# A nanobody against a bacterial diguanylate cyclase

## The starting complex

The target is a bacterial diguanylate cyclase, possibly just one domain of it. All structures here are computed, and each mutation's effect is inferred from prediction rather than measured.

Target sequence: MEQSRRSGIPMTLLALDLDWFKSINDSLGHQAGDAALRGVADILRARIRRSDRAFRIGGEEFLTFLYGADAERGRQIAEDLRNAVASKPLVPGRPITVSIGVAAYSGDQNWEQWLNRCDQNLYGAKAAGRNAVVG

Starting nanobody: QVQLVESGGGLVQAGGSLRLSCAASGSHFFFPFLGWYRQAPGKQRELVATILVDFLTDYADSVKGRFTISRDNAKNTVYLQMNSLKPEDTAVYYCRHLGFRRSSSEDYWGQGTQVTVSS

Predicted starting complex, target first:
Amino acid sequence: MEQSRRSGIPMTLLALDLDWFKSINDSLGHQAGDAALRGVADILRARIRRSDRAFRIGGEEFLTFLYGADAERGRQIAEDLRNAVASKPLVPGRPITVSIGVAAYSGDQNWEQWLNRCDQNLYGAKAAGRNAVVG
Amino acid sequence: QVQLVESGGGLVQAGGSLRLSCAASGSHFFFPFLGWYRQAPGKQRELVATILVDFLTDYADSVKGRFTISRDNAKNTVYLQMNSLKPEDTAVYYCRHLGFRRSSSEDYWGQGTQVTVSS
């Protein structure tokens, strides 16, 4: 918030969740689930910039901060990430996809409201059939 | 269960410094929001400082330039360096760890540590 307010540089938040992760673990074991998580993390690391930040925040969830990206750029990056995950054979014989919520920072919101809006968009992507970007 | 323990409070003269610490135990989840709040007698709890992840900070106007929030992710600990303390900084200070998962409401607060700034 302060950094963006002071410089006027836009920021966009991505919340990513691996689709059907429990099913991957239950049907193929935890080593397959770990491989999926590692694969998604590698794709994120390869596609974000030095000024960006990506964190694993739960068992199958990632949070990514895009410094300098407005809403349109954030959606494009999210769609590129979604396609990259969907196109790579991260787990042999099992397609892996992610659902992504996108939220550009609005100057009149606090951190909690910004995260909540992004999380609501993530839920929207799951409700839309997963393997989708909302926001 | 996650338990938050604050430390570093006490009595200090105006112009002095204190460093508060808040360590989390019992959970290894990364908490993207860490914060410090304070409550003076008869007043509502107010935001003092927040740190998002490892680099995005925000401060109440009344403490800007005097207080610095930081975190150590390896220790699951958030700090508040308080310099140039004033009597109006007297309050119980609470740390907050807020997770991303709104559905399970991972919103944790410490028990508080008293900071008293004398004349």

Numbering runs sequentially along each chain, without an antibody scheme. The nanobody's CDR1 and CDR2 cover a largely hydrophobic surface formed by target strand residues Met11, Phe55, Leu63 and Phe65 and helix residues Trp111, Trp114 and Leu115. Binder Asp54 pairs with target Arg53, while CDR3 reaches the target's Glu61, Glu112 and Asp119. Each candidate is made from the working design, the best so far, and compared with it.

## CDR2 around the target's Trp111

In this binder, Y59N is predicted to leave binding unchanged. Neither tyrosine nor asparagine holds a steady target contact here. Binder Arg102 gains a backbone hydrogen bond to target Asp119, to no apparent advantage, and Tyr59 stays.

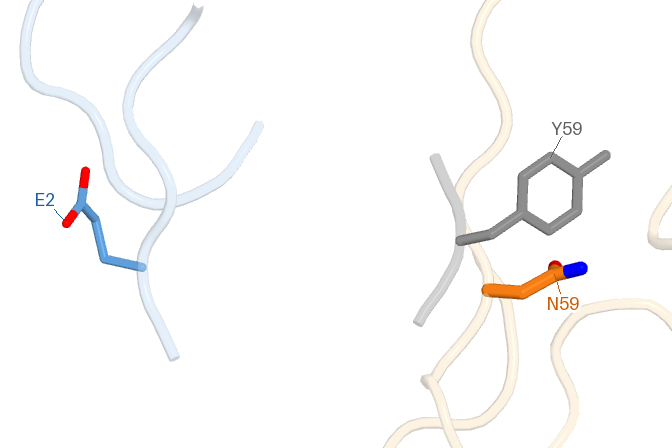
Y59N near target Glu2, with the old side chain gray, the new one orange and target residues blue. Each close-up shows one of several predicted models, with close polar atoms joined by dashes; only those that persist from model to model count as bonds in the text.

The candidate D58E is probably a neutral change. Both acids lie against target Trp111. Glutamate escapes the aspartate's like-charge encounter with target Glu2, but binder Asp61 now comes near that residue, so the repulsion may simply move. Asp58 is retained.

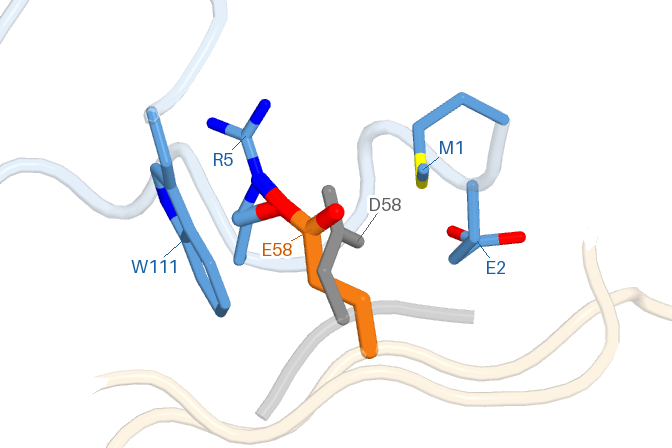
D58E with target Met1, Glu2, Arg5 and Trp111.

If you make L56W, predicted binding stays put. Leucine rests on target Met11 and Trp111; tryptophan keeps Met11 and exchanges Trp111 for Tyr105 and Trp114, while binder Phe29 leaves target Gly58. This looks like an even trade of hydrophobic contacts, and the mutation is set aside.

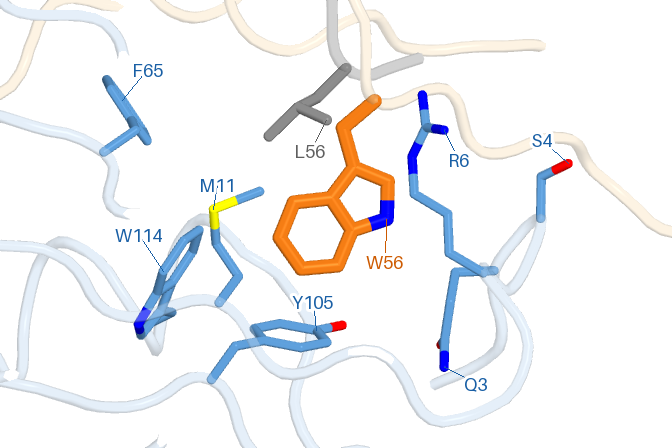
L56W with target Met11, Phe65, Tyr105 and Trp114.

With L56T, the binder is expected to bind far worse, and it cannot be placed reliably on the target. Threonine, short, polar and branched next to the backbone, is probably a poor substitute for leucine against target Met11 and Trp111.

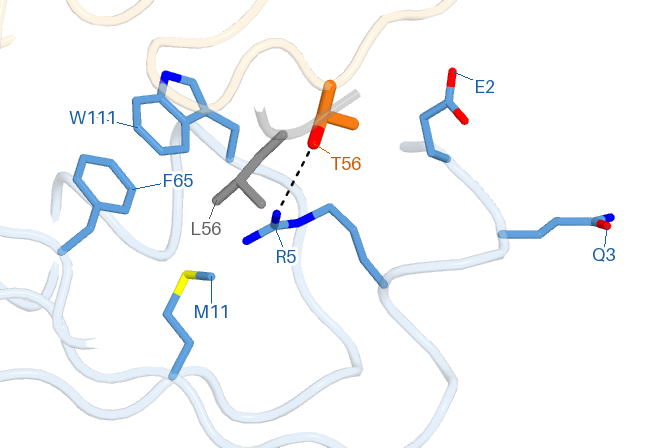
L56T with target Met11, Phe65 and Trp111.

## CDR3 between Glu61 and Asp119

F100R boosts predicted binding. The CDR3 phenylalanine touches target Ala15, Ile57, Leu63, Leu115 and Asp119. Arginine keeps only Ile57 among the hydrophobic partners but forms salt bridges to both Glu61 and Asp119, suggesting that this spot rewards a positive charge between two acids. Binder Phe30 and Leu56 also pick up target Ile57 and Phe65, respectively. This becomes the working design.

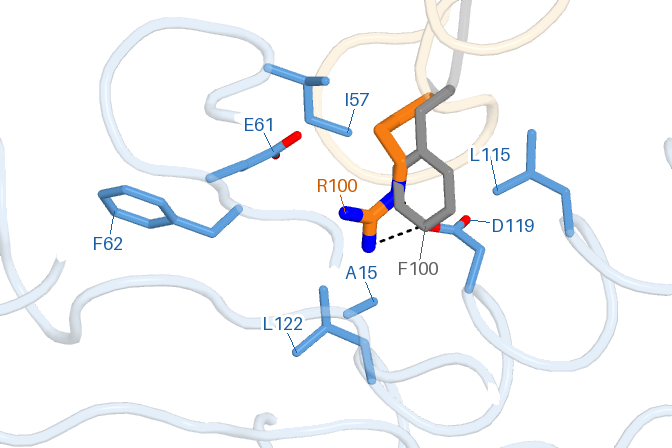
F100R with target Ile57, Glu61, Leu115 and Asp119.

S103G probably makes a worse binder. The CDR3 serine sits against target Tyr123, whereas glycine offers a backbone hydrogen bond to target Glu61. Binder Phe30, Phe33 and Leu56 each lose a contact too, perhaps because a more flexible loop seats the nanobody less well. Ser103 stays.

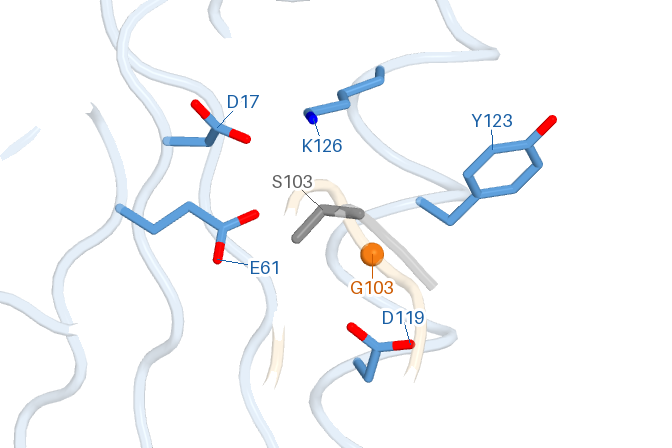
S103G with target Asp17, Glu61, Tyr123 and Lys126.

## The Phe65 patch and the helix bearing Asp119

Make F55Y in the binder's CDR2, and predicted binding goes down. Tyrosine preserves the phenylalanine's contacts with target Arg53 and Phe65 and adds Met11, so local packing does not explain the decline. Over in CDR3, Arg102 loses its packing against target Asp119 and Tyr123. The phenylalanine is kept.

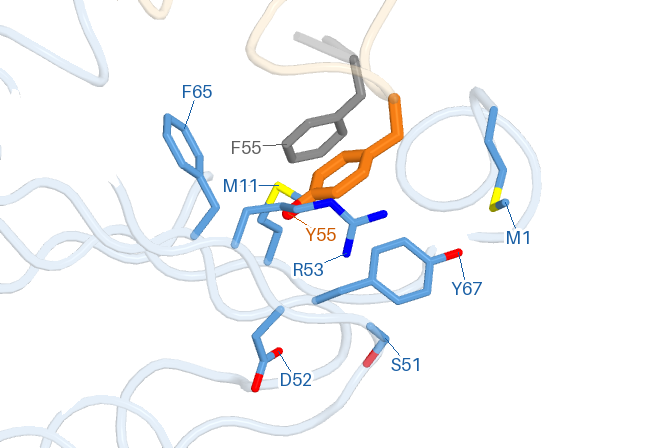
Binder F55Y with target Met11, Arg53 and Phe65.

As for L56F, the modelled binder ends up binding worse. In the working design, leucine touches target Met11, Phe65, Trp111 and Trp114 and makes a backbone hydrogen bond to Trp111. Phenylalanine gains Arg5 but gives up Phe65, Trp114 and that bond. Since the larger tryptophan is tolerated in the starting design, fit seems a likelier cause than bulk alone.

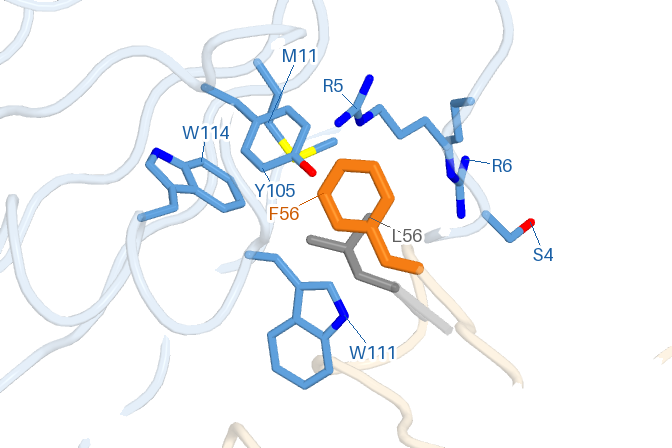
L56F with target Arg5, Met11, Trp111 and Trp114.

R102G reduces predicted binding. This CDR3 arginine lies along target Asp119, Gln120 and Tyr123, with a backbone hydrogen bond to Asp119; glycine only grazes target Glu61. The long side chain probably helps settle the loop against the helix, and it stays.

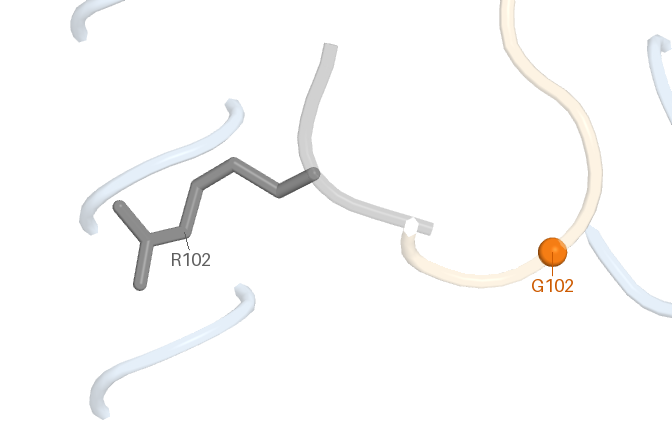
R102G, with the old binder laid onto the new pose and no target residue near enough to draw.

V53P is probably a far worse binder, with no dependable pose. The CDR2 valine rests on target Phe55 and Phe65. Proline restricts the backbone and removes its amide hydrogen, which may distort the loop over these rings.

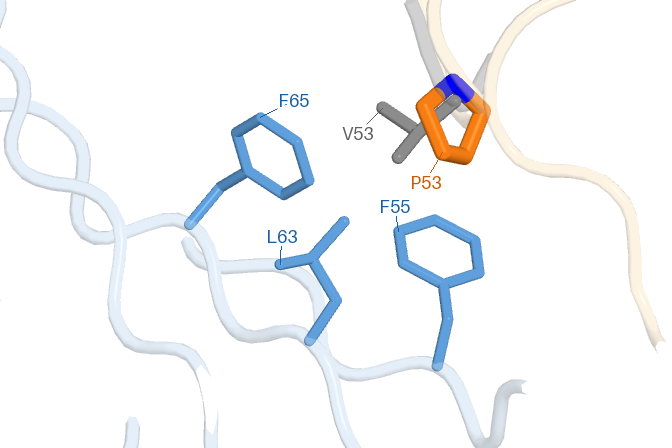
V53P laid onto the earlier design's pose, with target Phe55, Leu63 and Phe65.

If you make L56V, expected binding drops steeply. In place of leucine's close packing and backbone hydrogen bond, valine just brushes target Arg6, Met11 and Trp111. The pose moves, and binder Leu52 loses target Trp114. Together with threonine, this suggests that short, beta-branched side chains lack the reach or shape needed here. Leu56 remains.

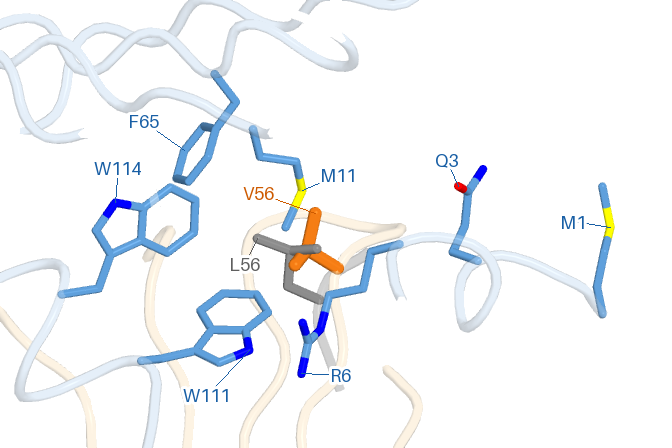
L56V with target Met11, Phe65, Trp111 and Trp114.

## CDR1 and the neighbouring hydrophobic contacts

With F30S, the binder is predicted to bind worse. The CDR1 phenylalanine spans target Phe55 and Ile57, while serine reaches only Phe55. The nanobody shifts, and its Pro32 trades target Leu63 for Phe55 and Phe65. A small polar group probably covers too little of this surface.

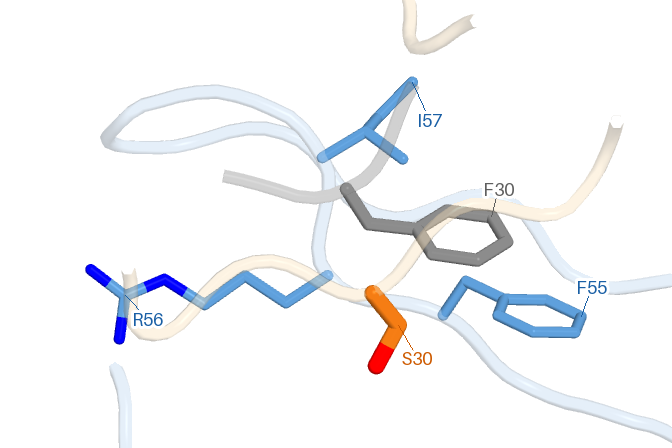
F30S with target Phe55, Arg56 and Ile57.

L52A sharply reduces predicted binding and leaves the pose uncertain. The CDR2 leucine contacts target Phe65, Trp111 and Trp114 at once, and a methyl group presumably leaves a gap among those rings. Leu52 is retained.

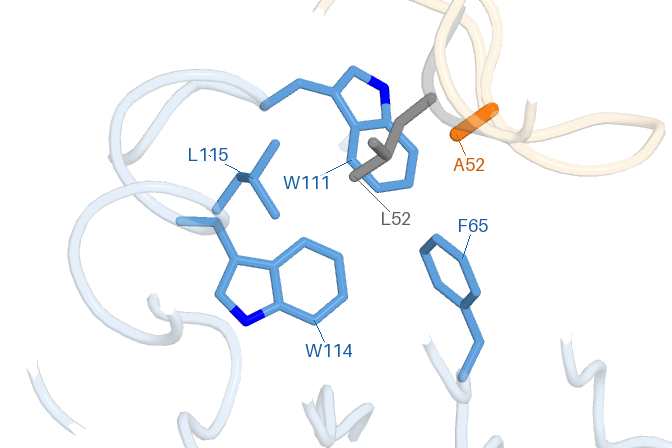
L52A with target Phe65, Trp111, Trp114 and Leu115.

L98V is likely to be a weaker binder. The CDR3 leucine leans on target Glu112, but valine, one carbon shorter, finds no lasting contact, and binder Arg102 loses target Tyr123. Reach appears to matter here, so Leu98 stays.

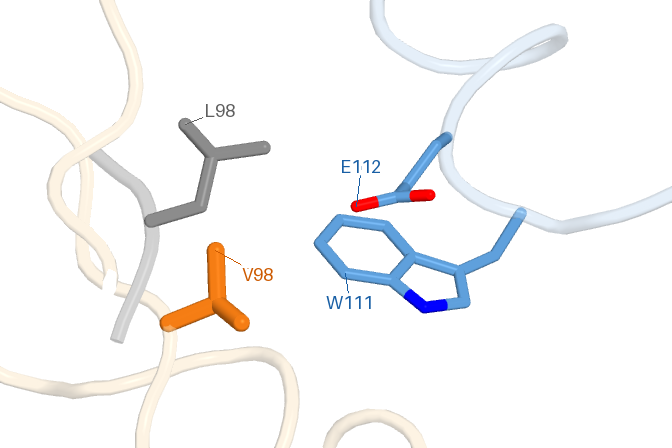
L98V with target Trp111 and Glu112.

Make F30L, and computed binding goes down. Like serine, leucine keeps target Phe55, loses Ile57 and moves the pose; binder Phe55 and Leu56 also come off target Phe65. Hydrophobicity alone seems insufficient, pointing to the size or flatness of the Phe30 ring, which is kept.

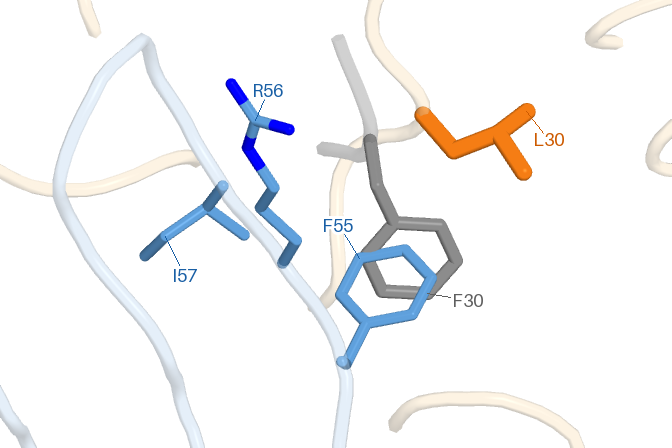
F30L with target Phe55, Arg56 and Ile57.

As for P32S, the binder ends up far worse in predicted binding. The CDR1 proline touches target Ile57 and Leu63, and serine only Ile57. As the pose shifts, binder Leu52 leaves target Trp114, and both Arg96 and Leu98 leave target Glu112. Proline probably supplies a loop shape as well as a nonpolar surface, and it stays.

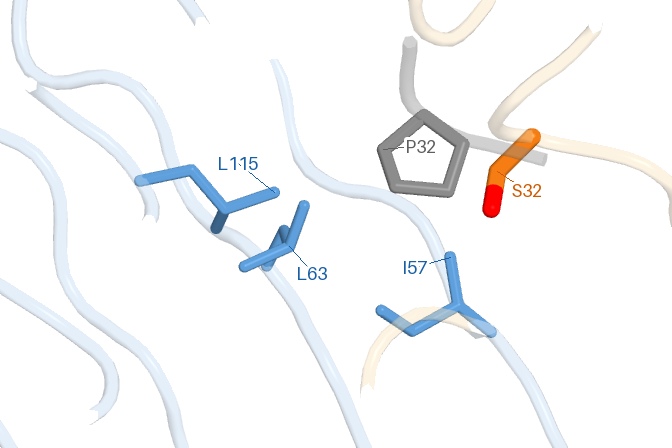
P32S with target Ile57, Leu63 and Leu115.

## The target's Phe55 and Glu112

V53I strengthens predicted binding. Valine contacts target Phe55 and Phe65; isoleucine contacts target Phe55 and Arg53. Binder Phe30 gains a backbone-to-backbone hydrogen bond with target Arg56, and Arg102 forms a salt bridge with target Asp17, though it also nears the like-charged Lys126. The extra carbon may seat the loop better while preserving valine's branching. The working design now carries F100R+V53I.

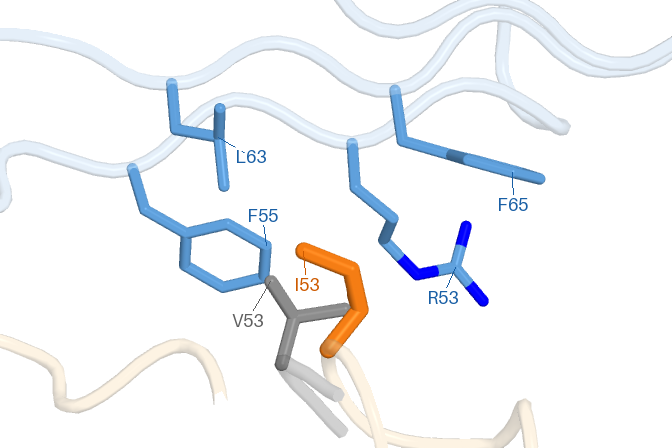
V53I with target Arg53, Phe55, Leu63 and Phe65.

S105R is probably a better binder. The CDR3 serine has no stable partner, whereas arginine makes a salt bridge to target Glu112 and a hydrogen bond to Asn116, plausibly because it has both the length and the charge. Binder Ile53 gains target Phe65, and Ser103 hydrogen-bonds to target Asp17 and Glu61, although the recent Phe30 backbone bond and Arg102 salt bridge disappear. The mutation is carried forward.

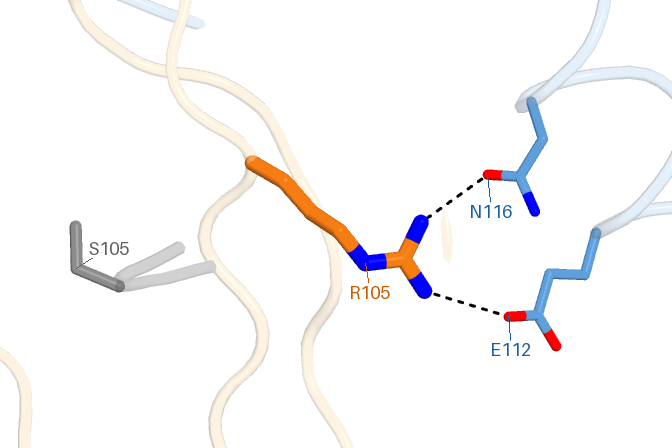
S105R, with the old binder laid onto the new pose, beside target Glu112 and Asn116.

## The assembled interface

The best design is F100R+V53I+S105R, with a confidently modelled interface and far better predicted binding than the start.

Final nanobody: QVQLVESGGGLVQAGGSLRLSCAASGSHFFFPFLGWYRQAPGKQRELVATILIDFLTDYADSVKGRFTISRDNAKNTVYLQMNSLKPEDTAVYYCRHLGRRRSSREDYWGQGTQVTVSS

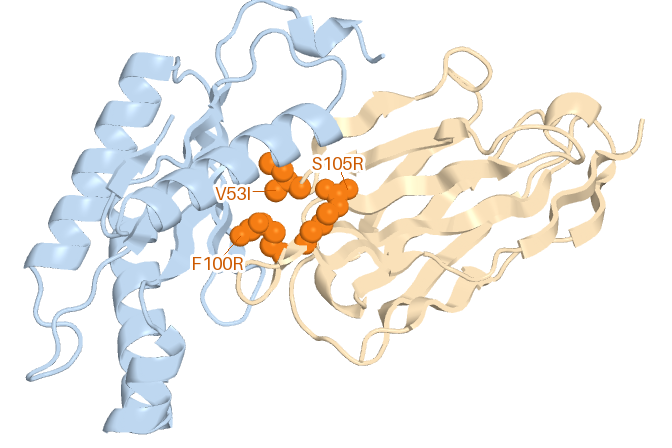
The final complex, target pale blue and binder pale orange, with the F100R, V53I and S105R side chains as orange spheres.

## What this target wants

The predictions favor a closely fitted hydrophobic core. Against the target's Phe55, Ile57 and Leu63, the binder does best with Phe30 and Pro32. Against the aromatic cluster of target Phe55, Phe65, Trp111 and Trp114, it does well with Leu52, Ile53, Phe55 and Leu56.

Beside that core, the predictions favor long, positive side chains facing the target's acids: binder Arg100 between Glu61 and Asp119, and Arg105 joining Arg96 and Leu98 at Glu112. Arg102 and Ser103 both outperform glycine, although Arg102 has no steady contact in the final model.

The changes to avoid, on these predictions, are above all alanine at binder position 52, proline at 53, threonine or valine at 56, and serine at 32. Shrinking Phe30 or Leu98, or introducing Tyr55 or Phe56, carries a smaller predicted cost.